User: Which surface does this minibinder cover on its target, an HTH LytTR-type domain-containing protein from Enterococcaceae?

Target: MKSTVEIVQLNEEESVYLKVHELTGTVEKALNLLTKKENFLLGELEGETFRIPFLNILYIEVVDKKSYLYTKNNVYQSSEKLYQLEEQLEVYKFLRISKSMLLNIEAILSVSPLLSGRFEATLHNGERVSISRKYVPLLKKGLGMGGRV

Starting binder: MSEAERRADEVYDIYLESKRKLRRAQARGNFTLEDAMAIAAEFRPQLSDEEFAALVEIHLELYQQYLEDLARRQ

The predicted pose of the binder on its target:
């Protein structure tokens, strides 16, 4: 890949231009880093508000009409509804896996089929989550596009 | 799969759900030892005496970690 960098004066706008054969997940992440696009959700823990990077979120679950963001070490409460969170995560690798849960593909260690047509995903932190039958095709597409299952 | 292996998987999943509920309660704030024990008690009907005793110890450890995390944020 060829690269060229031009240093501009402080009063000039900075920009980035990429010529690629494919908009891969890696290219997309690099573009977001360079444009300083915010890739986080707001989450609350003990009355404090935190910026939770998408990369740190393993999954999101709605329980009793409240949204929870699960990370490796903590659980945060979000005031947003699942569909609003899903819209914010549209540019990242989150998949709906049930009516109440979004799963980060990057958090998946392995998957295995269950009886009844469901799947089980084991996450890097050892947790297991169930993918409802309705959402299994979406999961297979997300994993198959990566060529890793 | 043996019955022992199947039970171990079931217990693992019960403990996982209990820990998830406990951590959600911690996120909401004002989390006490009584809260930790009340959450563990919700799972008592699904567990043997030995399995429940182990769950209680897990919740005690998580409560201790919570207190330590609170102290670090202060």
């Amino acid at each position: 890949m060829k690269s060229t960098v031009e240093i501009v004066q402080l009063n000039e706008e900075e920009s980035v231009y990429l010529k690629v054969h494919e908009l891969t997940g890696t290219v997309e992440k690099a573009l977001n880093l360079l444009t300083k696009k915010e890739n986080f959700l707001l989450g609350e823990l003990e009355g404090e508000t935190f910026r939770i990077p998408f990369l740190n979120i393993l999954y999101i679950e709605v329980v009793d009409k409240k949204s929870y963001l699960y990370t490796k070490n903590n659980v945060y409460q979000s005031s947003e509804k699942l569909y609003q969170l899903e819209e914010q995560l549209e540019v990242y690798k989150f998949l709906r896996i049930s009516k109440s849960m979004l799963l980060n593909i990057e958090a998946i260690l392995s998957v295995s089929p269950l009886l009844s047509g469901r799947f089980e995903a084991t996450l890097h932190n050892g947790e297991r989550v169930s993918i409802s039958r309705k959402y299994v095709p979406l999961l297979k597409k997300g994993l198959g596009m990566g060529g890793r299952v | 799969m043996s019955e022992a292996e199947r039970r171990a998987d079931e217990v693992y999943d019960i403990y996982l759900e209990s820990k998830r509920k406990l951590r959600r309660a911690q996120a909401r704030g004002n989390f006490t030892l009584e809260d930790a024990m009340a959450i563990a008690a919700e799972f008592r009907p699904q567990l043997s005496d030995e399995e429940f005793a182990a769950l209680v110890e897990i919740h005690l450890e998580l409560y201790q970690q919570y207190l330590e995390d609170l102290a670090r944020r202060q």

Reply: It lies across a set of strands and neighbouring loops that display tyrosines, valines and charged side chains, mainly using its first helix. Everything said here about structure and binding comes from computed predictions, not measurements. Each variant is compared with the incumbent, the best design so far.

User: What does R20→I do?

Reply: Predicted affinity is far lower. In helix 1, binder R20 forms a salt bridge with target E127, hydrogen-bonds to target Y59 and the R128 backbone, and rests against target Y70. Isoleucine lacks both the reach and the polar groups, which probably explains why the variant finds no reliable placement.

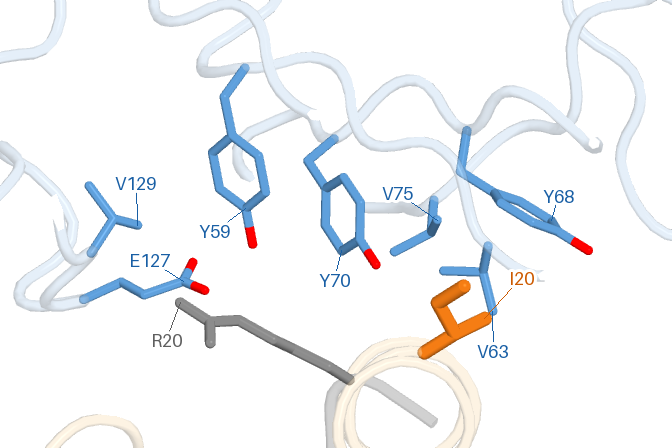
R20→I near target Y59, Y70 and E127, with the old side chain gray, the new one orange and target residues blue. Here and below, any dashes link polar atoms that lie close in one sampled model; the description keeps to bonds found in a majority of the models.

User: What about R23→E, R24→P and A27→M together?

Reply: They are predicted to be severely harmful. These helix 1 positions cover target V75 and its neighbours, with binder R24 pairing with target E61, and the variant has no dependable pose. Proline may disrupt the helix and glutamate reverses a charge, but their effects cannot be separated.

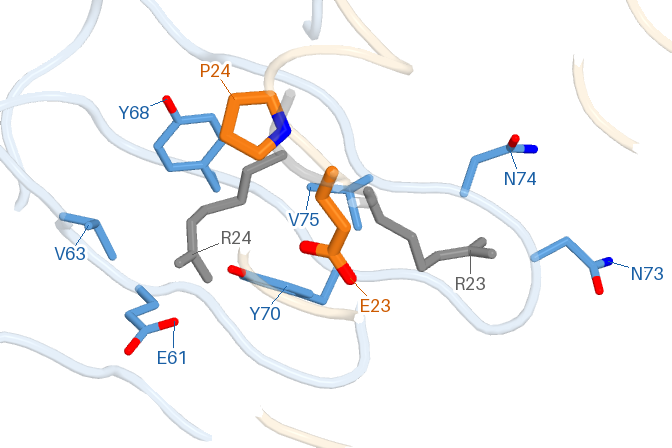
R23→E and R24→P overlaid on the earlier pose, near target E61, Y70 and V75.

User: And N30→P?

Reply: This is predicted to be helpful, and it becomes the incumbent. The loop asparagine only grazes target E46, and proline makes no lasting contact, though binder R23 gains packing against target Y70. Proline may act indirectly by stiffening the loop after helix 1.

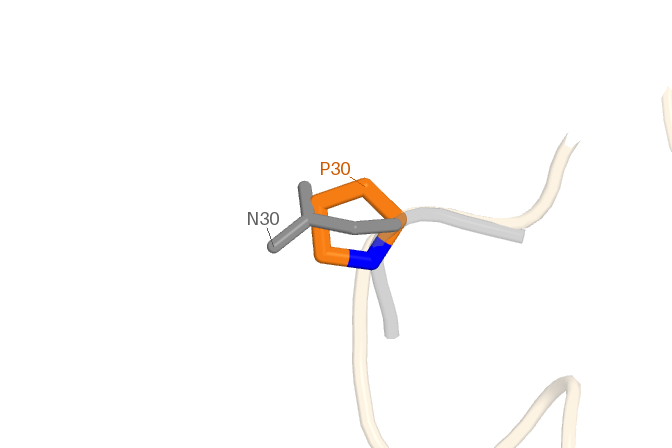
N30→P, with the old binder overlaid on the new pose.

User: How does R28→Y fare?

Reply: Predicted affinity is higher, so the edit is carried forward. In the incumbent, this arginine near the end of helix 1 just brushes target E46. Tyrosine skims target E44, L45, E46, Y76 and Q77. Broader coverage might help, though such light contacts explain little.

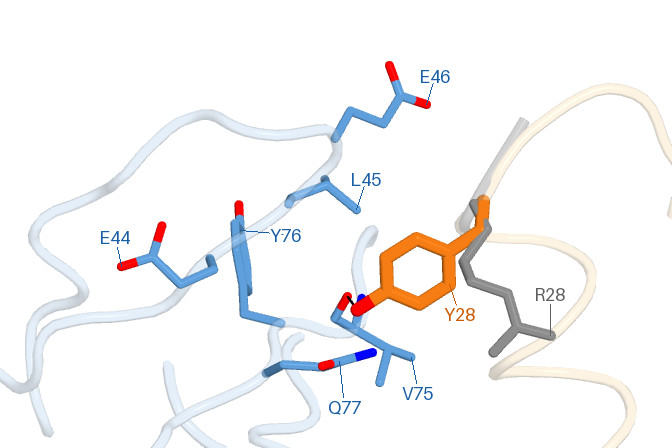
R28→Y beside target E44, L45, E46, Y76 and Q77.

User: What happens with E5→K, D9→S and Y12→R?

Reply: The combination is predicted to be strongly deleterious. Early in the incumbent's first helix, E5 lies against target L115, D9 bonds with target S116 and R118, and Y12 hydrogen-bonds to target E120. The variant cannot be placed with confidence. A more positive surface may suit the nearby target arginines poorly, but no single edit is isolated.

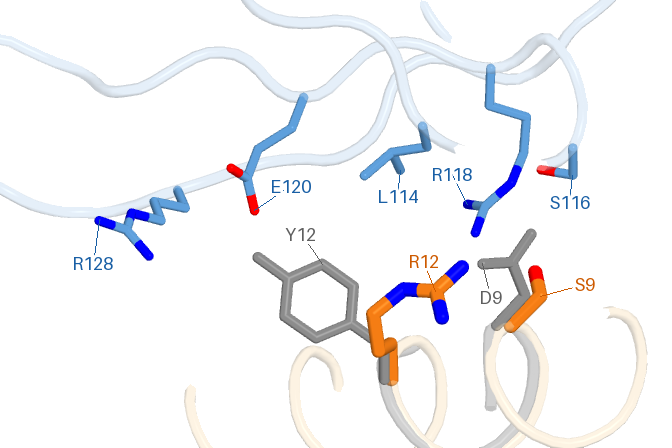
Y12→R and D9→S overlaid on the earlier pose, near target S116, R118 and E120.

User: And Y28→Q?

Reply: Predicted affinity is lower, and tyrosine stays. Its light touches around target L45 and Y76 give way to no persistent contact, perhaps because glutamine offers less surface than the ring.

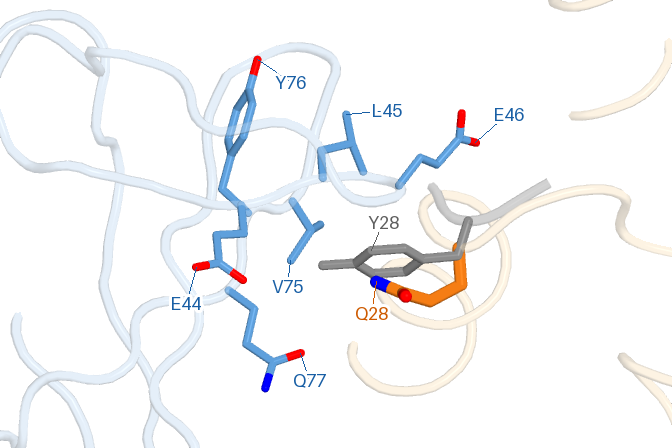
Y28→Q near target L45, E46 and Y76.

User: What if Y12→E and R24→Q accompany Y28→Q?

Reply: That set is predicted to be very harmful. No trustworthy pose remains to replace binder Y12's contact with target E120, R24's salt bridge to target E61 or Y28's glancing contacts. The new glutamate could repel target E120, and a neutral glutamine cannot form the salt bridge, so several causes are plausible.

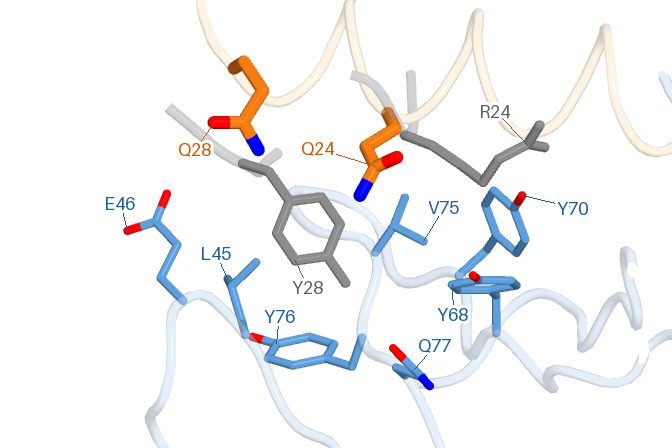
R24→Q and Y28→Q with target L45, Y68, Y70 and Y76.

User: What does R24→K do alone?

Reply: Predicted affinity falls steeply. Besides pairing with target E61, binder R24 nestles against target V63, Y68 and Y70 and hydrogen-bonds to that last tyrosine. Lysine keeps the charge yet gives no reliable pose, suggesting that the site needs arginine's flat guanidinium group, which can donate hydrogen bonds in several directions.

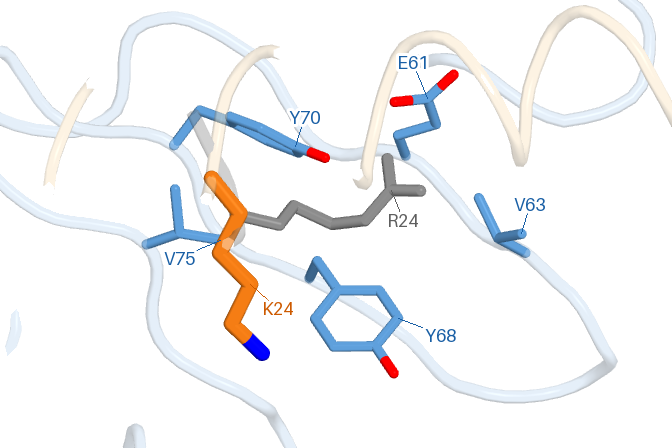
R24→K among target E61, V63, Y68 and Y70.

User: How about M1→F, Y12→K and R24→Y?

Reply: Together they are predicted to be highly deleterious. The incumbent's M1 touches target L115 and S116, its Y12 meets target E120, and its R24 pairs with target E61. The variant's placement is uncertain. Losing the arginine is a likely contributor, though the other edits may share the blame.

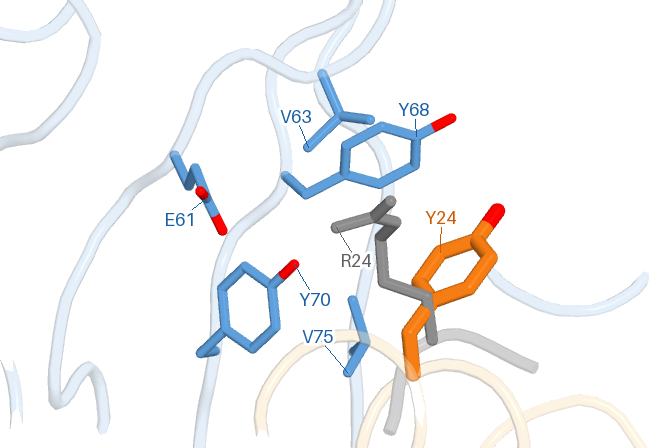
R24→Y among target E61, V63, Y68 and Y70.

User: What is the effect of A27→Y?

Reply: It is predicted to be harmful, so alanine stays. This helix 1 alanine sits against target V75. Tyrosine keeps that contact, reaches target L45, N73 and N74, and hydrogen-bonds to the backbone of target N73. These added contacts do not explain the loss; possibly a small side chain lets the helix sit more comfortably.

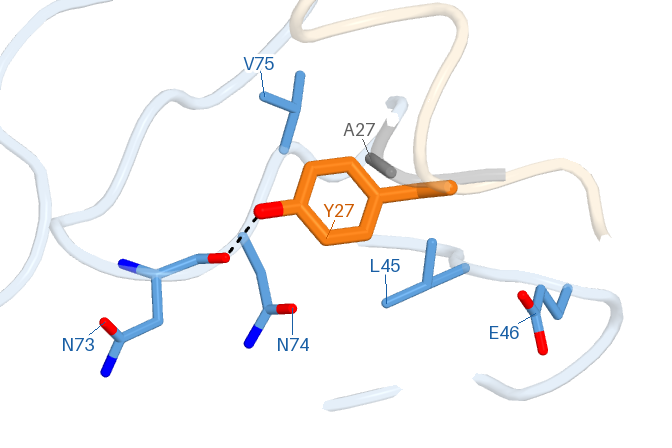
A27→Y beside target L45, N73, N74 and V75.

User: And D9→N, D13→R and A27→G?

Reply: Predicted affinity is much lower. Binder D9 and D13 both form salt bridges with target R118, and they hydrogen-bond to target S116 and S130 respectively, whereas the variant has no credible pose. Its new arginine may repel target R118, while glycine removes the methyl group against target V75 and may loosen the helix. Each edit's share is unknown.

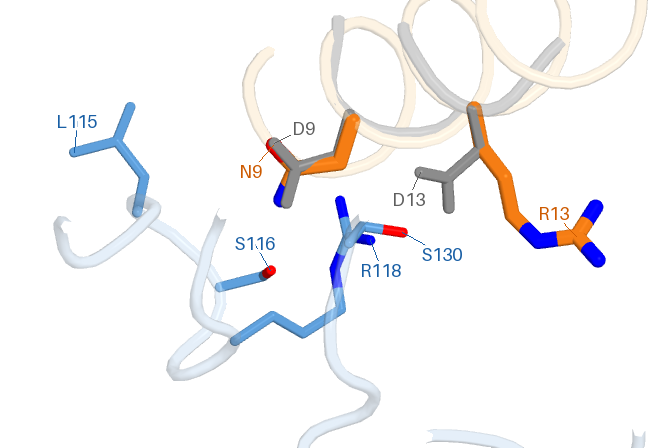
D13→R and D9→N overlaid on the earlier pose, near target S116, R118 and S130.

User: What about R24→G?

Reply: The edit is predicted to be severely deleterious. Glycine has no side chain to pair with target E61 or fill the space by target V63, Y68 and Y70, and no convincing complex emerges. Its flexibility within a helix may add to the cost.

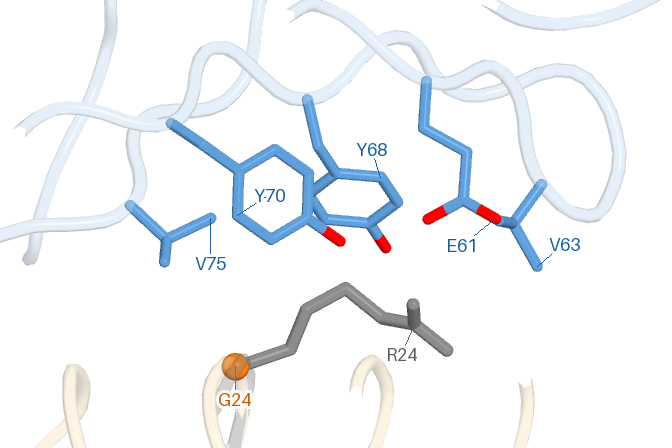
R24→G overlaid on the earlier pose, near target E61, V63, Y68 and Y70.

User: How does M1→L compare?

Reply: It is predicted to be beneficial and joins the incumbent. At the binder's N-terminus, both side chains lie against target L115 and S116, so the contacts do not reveal why. The less flexible leucine may fit there more readily.

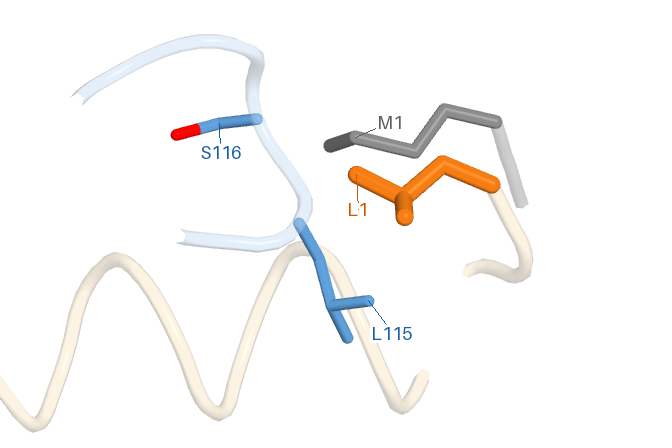
M1→L beside target L115 and S116.

User: And R24→S?

Reply: Predicted affinity drops sharply. Serine can hydrogen-bond, but it is uncharged and probably too short to replace arginine's bonds to target E61 and Y70. The binder's position on the target is left unresolved.

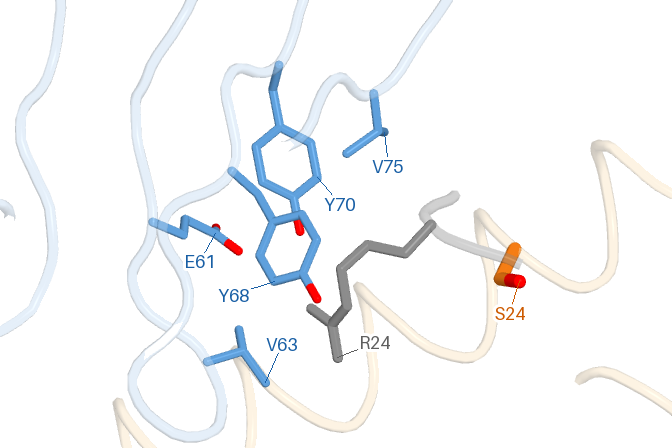
R24→S among target E61, V63, Y68 and Y70.

User: What do Y28→R, F31→I and Y66→F do together?

Reply: They are predicted to be helpful, and all three are carried forward. Binder Y28 rests on target L45 in the incumbent, while the restored arginine lies along target K66 and Y68 and hydrogen-bonds to the latter. Binder position 31, in a loop, has no lasting contact before or after, and position 66, in helix 3, goes from none to grazing target E46.

The pose also shifts. Binder D9 and Y12 engage target R128, and Y12 bonds to the target's G126 backbone, while binder L1 and E5 leave target L115 and D9 leaves target S116. Since tyrosine outranks arginine at position 28 as a single edit earlier, arginine's value may depend on its neighbours, and the credit belongs to the set.

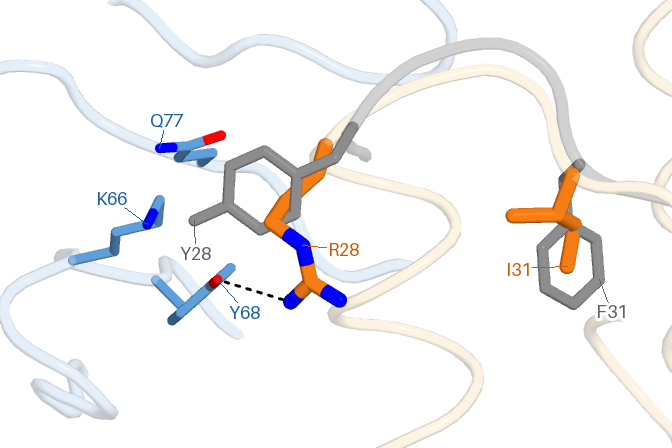
Y28→R and F31→I near target K66, Y68 and Q77, with the old binder overlaid on the new pose.

User: What about R23→N?

Reply: Predicted affinity is lower, so arginine is kept. Asparagine still touches target V75 but loses the hydrogen bond to the target's N73 backbone, presumably for lack of reach. Elsewhere on helix 1, binder D9 loses its salt bridge with target R128.

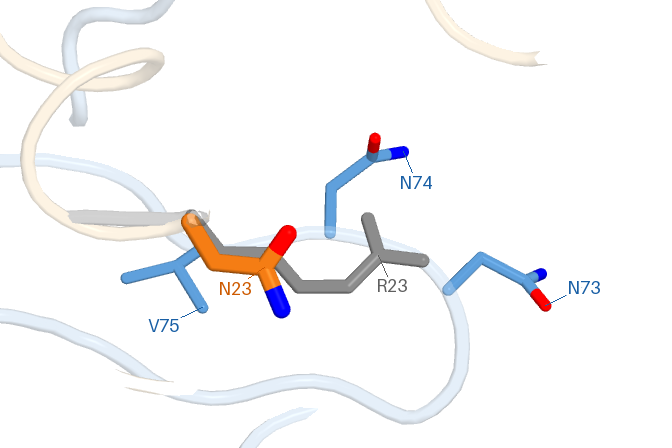
R23→N beside target N73, N74 and V75.

User: And Y12→W?

Reply: It is predicted to be roughly neutral, and the incumbent stands. Tryptophan still lies against target R128 but lacks tyrosine's hydrogen bond to the target's G126 backbone. A close approach of like charges, binder D13 and target E120, also disappears, which may offset that loss.

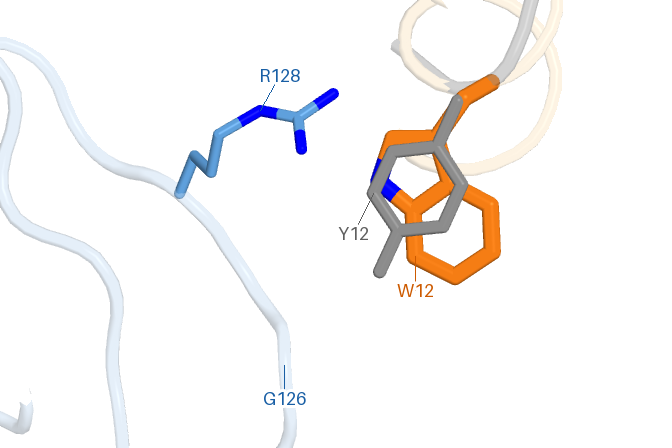
Y12→W beside target G126 and R128.

User: Which design is best overall?

Reply: The best is the incumbent carrying M1→L, N30→P, F31→I and Y66→F, with position 28 back at arginine. Its predicted affinity is far higher than the starting binder's, and its interface is modelled with confidence.

Final binder: LSEAERRADEVYDIYLESKRKLRRAQARGPITLEDAMAIAAEFRPQLSDEEFAALVEIHLELYQQFLEDLARRQ

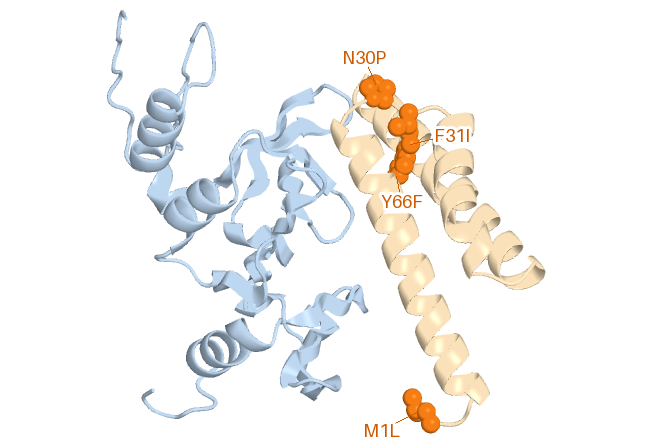
The whole final complex, with the target pale blue, the binder pale orange and side chains that differ from the start as orange spheres.

User: What does this target want from a binder?

Reply: The predictions favor a helix that presents arginines to the target's glutamates and tyrosines. Binder R20, by target Y59 and E127, and binder R24, by target E61, Y68 and Y70, appear to carry the interface, and even lysine does not substitute at 24. Binder R23 adds a long reach to the target backbone, and small A27 is preferred to tyrosine against target V75.

Around target R128, the favored design places aspartates at binder positions 9 and 13, which are varied only in combinations, and an aromatic ring at 12, where tyrosine and tryptophan fare alike. The predictions also favor leucine at 1, proline at 30, and R28 together with I31 and F66. They argue against replacing binder R20 or R24, shortening R23, or putting glutamine at 28. More tentatively, they discourage extra positive charge early in helix 1, and proline or glycine within it.